# A minibinder for a bacterial HTH HARE-type domain

The surface covered by this binder was mostly helical, with a strand and nearby loops at its edges. It belonged to a bacterial HTH HARE-type domain-containing protein, and it offered small residues, a tyrosine and a leucine, bordered by positively charged side chains. An 80-residue minibinder lay against it, using its first two helices.

The target sequence: MGTKKTKTTSKMTPAKKATAPKTKKADKPKRTSALDAAATVLKKAGKPMRSQELIDAMASQGLWKSPGGKTPHATLYAAILREITAKGKEARFKKVERGQFEFAG

The starting binder: SEIEDMLYAIEDALDVVKKEAKKTGKKEVYKKQIEKLLKLLDEVVENGAEKAKDKAKEVVKELAADVKKEVKKLLKEFLQ

In silico complex, binder last:
């Protein structure tokens, strides 16, 4: 009786990374990464911020770097609005005033 | 800037449609319209306000009558 098992599982992942980081999030790195960074900045600041201020803070804190788009603050603004619209009360952001968001978690 | 002004107008339009969806309970009727407004938002960001004006006219035509008039007012400057 040589070996015990006949390769029943092609996936032998006994120990993997603590998070499941690499399948879905890699598919949408720019908006998802920017949203994660914006949420982190807002949570840490504890106050409302404009999208340009978020872009600047995310860059200075090393959390996210603009990929060279034309208007990264507008891109972020639109992404935040999309999350608020899609997730409603579960969104990580809420609107405070025109152009300002705060953490909603 | 003109991009920011258009984003704000689309944000207001989203709020009008969301409020109507909530009031009527017809969430599926307005779901596609909300997505069209979100895609218009993406168009502004990716291609600028000038090109997005053509898409804005198209999106407004497709809105339900109960929100169309108010959204046209909100987007008036961009529907020329």
């Amino acid at each position: 009786m040589g070996t015990k098992k006949t390769k029943t599982t092609s996936k032998m992942t006994p120990a993997k990374k603590a998070t499941a980081p690499k399948t879905k999030k890699a598919d949408k790195p720019k908006r998802t990464s920017a949203l994660d960074a914006a949420a982190t900045v807002l949570k840490k600041a504890g106050k409302p911020m404009r999208s340009q201020e978020l872009i600047d803070a995310m860059a200075s804190q090393g959390l996210w770097k603009s990929p060279g788009g034309k208007t990264p603050h507008a891109t972020l603004y639109a992404a935040i609005l999309r999350e608020i619209t899609a997730k409603g009360k579960e969104a990580r952001f809420k609107k405070v005033e025109r152009g300002q968001f705060e953490f909603a978690g | 800037s003109e991009i920011e002004d258009m984003l704000y107008a689309i944000e207001d339009a989203l709020d009008v449609v969301k409020k109507e969806a909530k009031k009527t309970g017809k969430k599926e009727v307005y779901k596609k319209q909300i997505e069209k407004l979100l895609k218009l938002l993406d168009e502004v960001v990716e291609n600028g306000a000038e090109k997005a004006k053509d898409k804005a006219k198209e999106v407004v035509k497709e809105l339900a009558a109960d929100v169309k008039k108010e959204v046209k007012k909100l987007l008036k400057e961009f529907l020329q």

All structures and binding outcomes here were computed, not measured. Each candidate carried one swap in the binder and was compared with the reference, meaning the best design up to that point.

## Hydrophobic side chains facing the helical surface

We began with L to Q at position 14, in the binder's first helix, and the candidate ranked worse. Both side chains only grazed the target's T85, but the binder's K18 stopped resting against that threonine. The leucine may have helped hold neighboring side chains in place, something a polar glutamine would do less well.

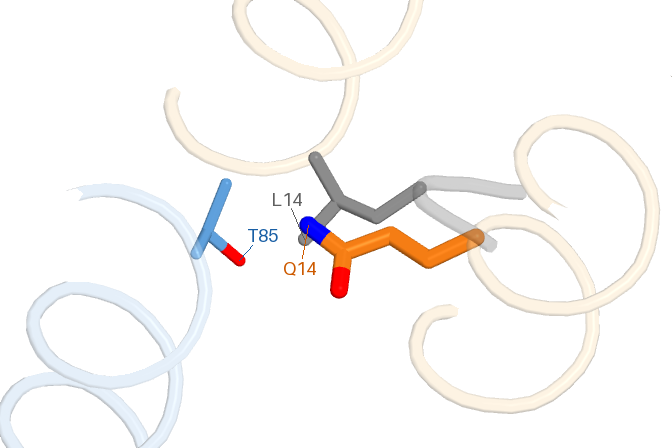
L to Q at binder position 14 beside the target's T85, with the old side chain in gray, the new one in orange and the target in blue. Each close-up shows one of several predicted models, with close polar atoms joined by dashes; a bond that most other predictions lack is treated as absent in the text.

V to L at position 45, in the second helix, produced a large predicted loss. Leucine met the target's A74 and T75 just as valine had, yet the salt bridge from the binder's E35 to the target's R82 disappeared. One reading is that the extra bulk nudged the helix out of position.

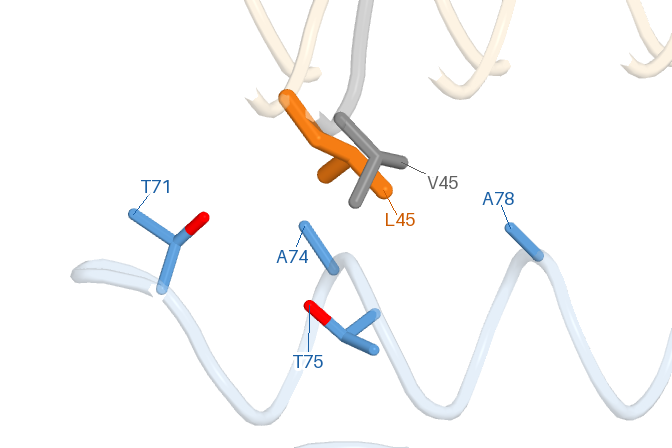
V to L at binder position 45, with the target's T71, A74, T75 and A78.

Further back along that helix, L to Q at position 38 was strongly disfavored by the calculation. Leucine had nestled against the target's R82 and T85, whereas glutamine only brushed them, and the binder's E35 again lost its bridge. Arginine has a greasy stem beneath its charged tip, and leucine probably made the better partner for it.

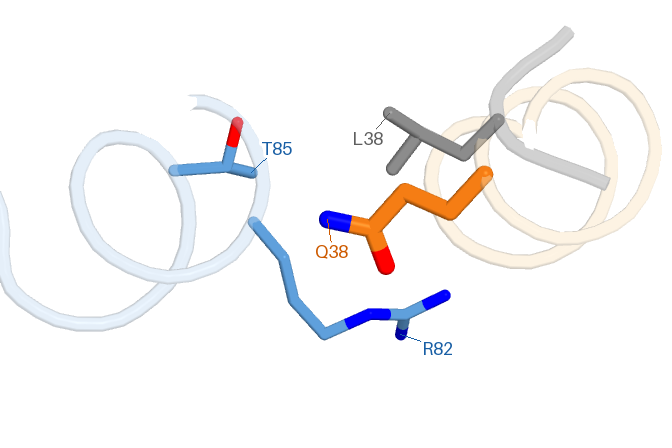
L to Q at binder position 38, with the target's R82 and T85.

The next candidate, L to T at position 14, came out behind in the prediction. The faint contact with the target's T85 vanished. Since both polar replacements fared worse than a leucine that hardly reached the target, this position plausibly supported the binder's own hydrophobic packing.

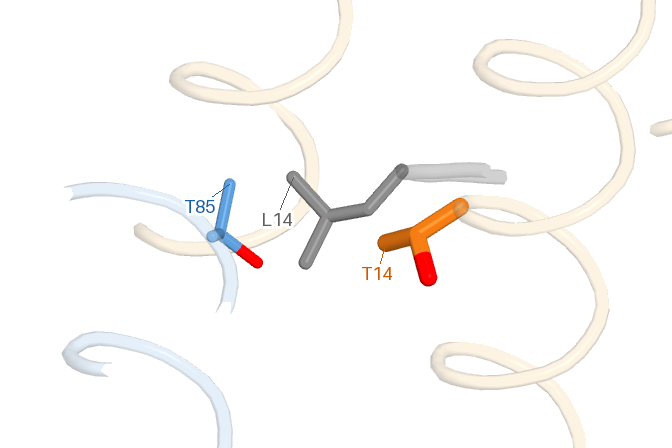
L to T at binder position 14, near the target's T85.

## Aromatic and charged contacts

Y to A at position 8, in the first helix, was computed to be unfavorable. The tyrosine had lain across the target's Y77 and the loop residues R98 and G99, and alanine kept only R98. A methyl group presumably could not replace the broad surface of the ring.

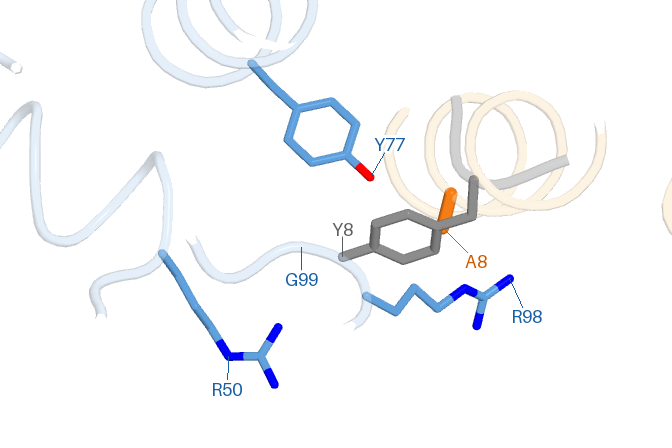
Y to A at binder position 8, with the target's R50, Y77, R98 and G99.

With E to Q at position 35, in the second helix, we saw a predicted loss. Glutamate had formed a salt bridge with the target's R82, while glutamine found no lasting partner, and the binder's V45 slipped off the target's A74. These two side chains are nearly the same shape, which suggested that the charge mattered.

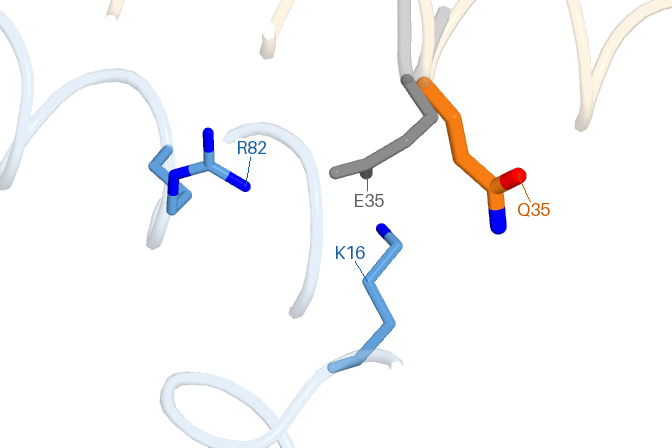
E to Q at binder position 35, with the target's K16 and R82.

K to I at position 18, in the first helix, ranked worse. Lysine had both leaned on the target's T85 and hydrogen-bonded to it. Isoleucine kept the contact but has no polar tip, so the missing bond was the likely cost.

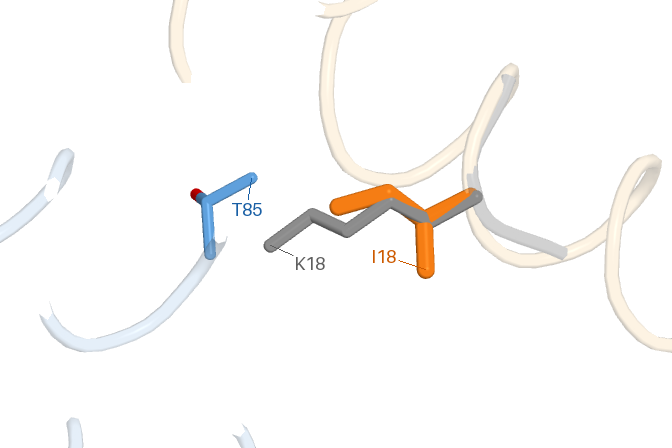
K to I at binder position 18, beside the target's T85.

The calculation disfavored D to Y at position 42, in the second helix. Aspartate had made salt bridges with the target's R31 and R82. Tyrosine instead settled against A78 and R82 and hydrogen-bonded to the backbone of A79, while the binder's E35 lost its own bridge. The new contacts apparently did not repay the lost charge pairing.

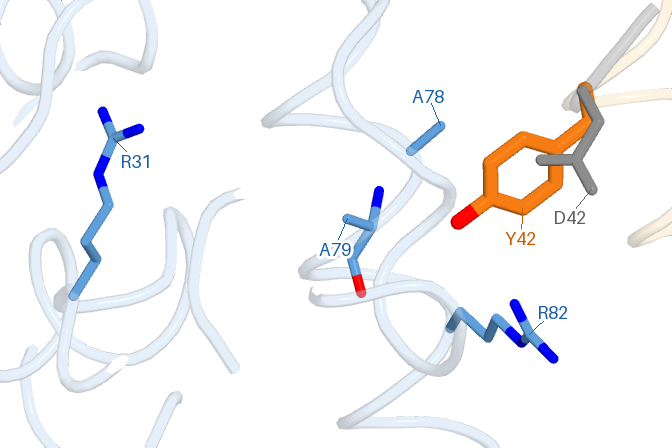
D to Y at binder position 42, with the target's R31, A78, A79 and R82.

## Around the target's T85 and Y77

I to L at position 34, in the second helix, came out ahead in the prediction. Isoleucine had only skimmed the target's T85, whereas leucine sat firmly against it. The two are isomers, but leucine branches farther from the backbone, which may have put its methyl groups within better reach. This candidate became the reference.

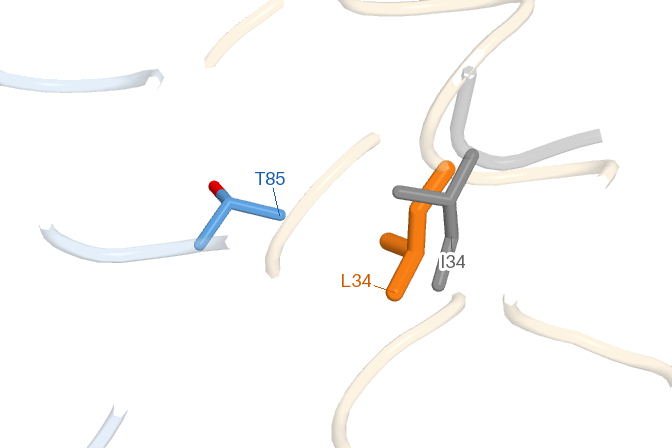
I to L at binder position 34, beside the target's T85.

E to V at position 11, in the first helix, ranked far worse. Glutamate had hydrogen-bonded to the target's Y77, lain against Y77, L81 and K95, and formed a salt bridge with K95. With valine, the complex could not be modelled reliably, so its contacts were unknown. A short, uncharged side chain was probably a poor substitute for one that supplied both reach and polar bonding.

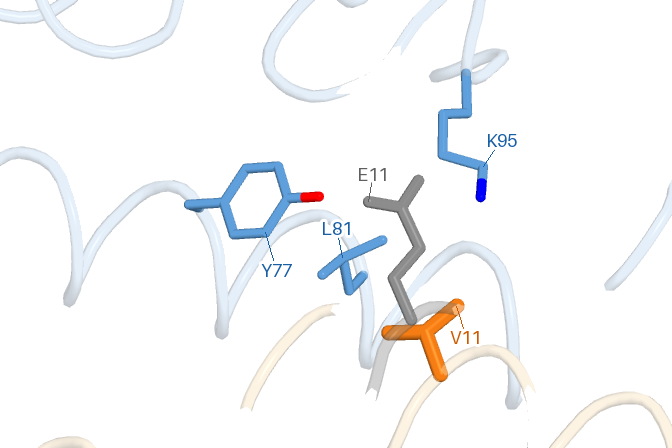
E to V at binder position 11, with the target's Y77, L81 and K95.

L to K at position 34 was computed to be strongly unfavorable. Lysine still lay against the target's T85, but the binder's K18 lost both its hydrogen bond and its packing there, and E35 lost its bridge to the target's R82. A new positive charge near those basic side chains may have unsettled them.

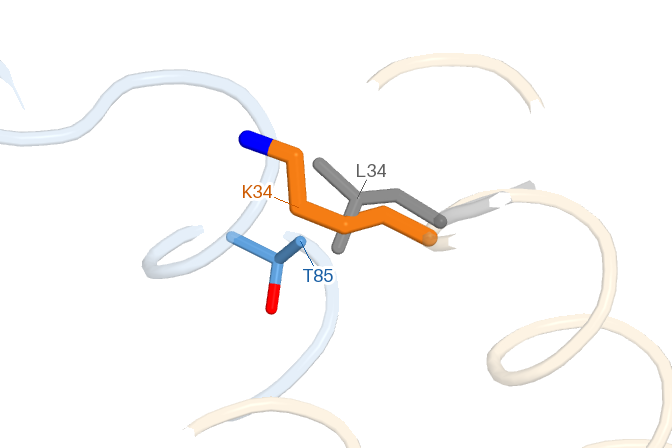
L to K at binder position 34, beside the target's T85.

For L to A at position 34, the result was a predicted loss. Alanine scarcely reached the target's T85, and the binder's K18 again let go of it. Taken together, the variants suggested that this position needed a hydrophobic side chain of the right length and shape.

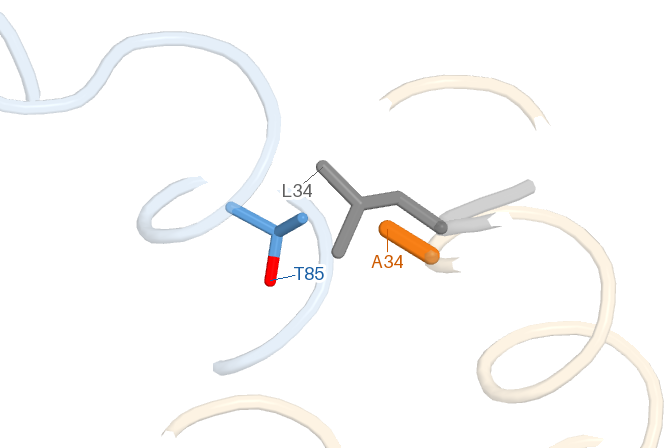
L to A at binder position 34, near the target's T85.

## The edges of the site and the binder's third helix

V to A at position 45 was favored by the calculation. In the reference, valine touched the target's A74, T75 and A78. Alanine kept only A74, but its backbone gained a hydrogen bond to the target's T71. Given how leucine had fared here, space seemed tight, and a smaller residue may have let the helix draw closer. This candidate, which retained L34, became the reference.

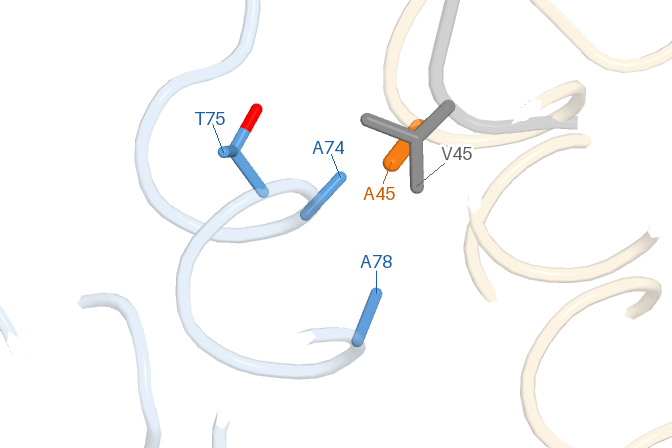
V to A at binder position 45, with the target's A74, T75 and A78.

D to E at position 42 ranked about the same, so the aspartate stayed. Either acid formed a salt bridge with the target's R82. Set beside the tyrosine result, this suggested that charge counted for more than exact length.

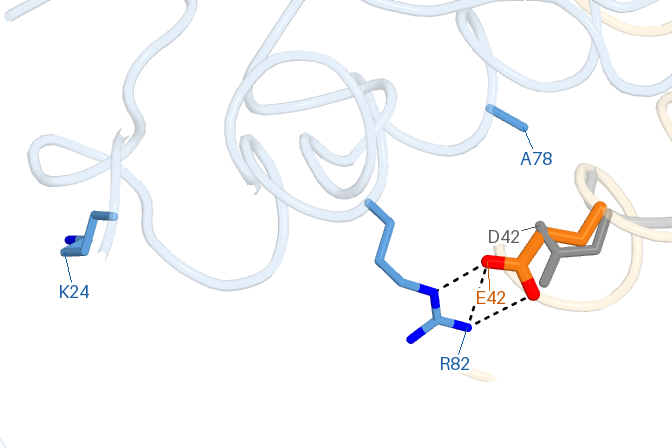
D to E at binder position 42, with the target's K24, A78 and R82.

K to A at position 51, in the third helix, left the prediction essentially unchanged and was not kept. Neither residue held a persistent contact with the target, which fitted a position outside the interface.

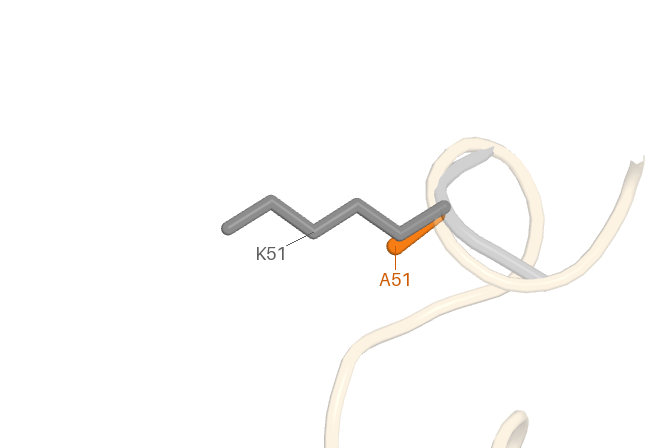
K to A at binder position 51, with no target residue close enough to be drawn.

I to L at position 3, at the start of the first helix, came out behind in the prediction. Isoleucine had lightly touched the target's T71 and A74, and leucine pressed against T71 alone. Meanwhile, the binder's Y8 lost the target's G99, and its E11 no longer lay against the target's Y77. A firmer local contact may have shifted the helix at their expense.

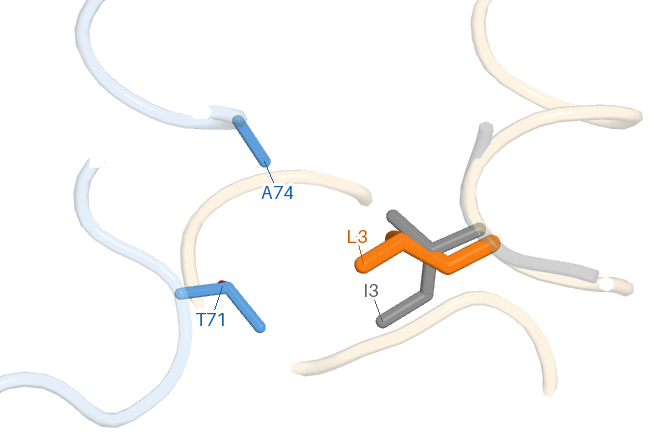
I to L at binder position 3, with the target's T71 and A74.

## The whole interface

The best design carried two swaps, I to L at position 34 and V to A at position 45. It ranked far better than the starting binder, and its interface was predicted with confidence.

Its sequence: SEIEDMLYAIEDALDVVKKEAKKTGKKEVYKKQLEKLLKLLDEVAENGAEKAKDKAKEVVKELAADVKKEVKKLLKEFLQ

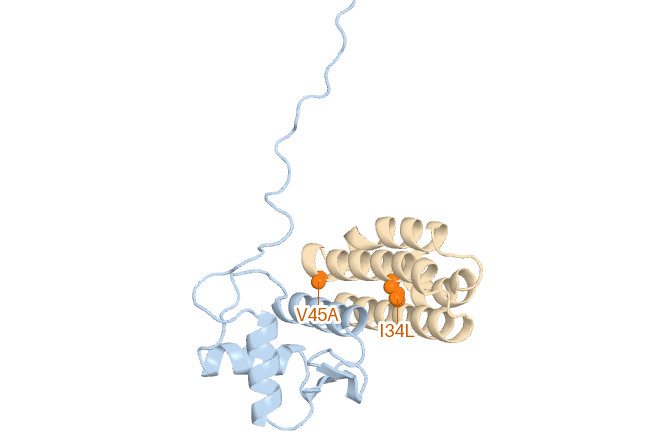
The final complex, with the target in pale blue, the binder in pale orange and the side chains that differ from the start as orange spheres.

## What this target wants from a binder

On the binder's first helix, the predictions favored a broad ring at position 8, glutamate at 11 for the target's Y77 and K95, leucine at 14, and lysine at 18 to hydrogen-bond with the target's T85. The binder's E4, L7, D12, D15 and L41 also made contacts but were never varied.

On the second helix, they favored leucines at 34 and 38 against the target's T85, acids at 35 and 42 for its R82, and a small alanine at 45 beside its T71 and A74.

The calculations argued against removing those negative charges, putting polar residues at 14, 34 or 38, shrinking 8 or 34, and adding bulk at 45. They also disfavored swaps, such as leucine at 3, that tightened one contact while loosening others.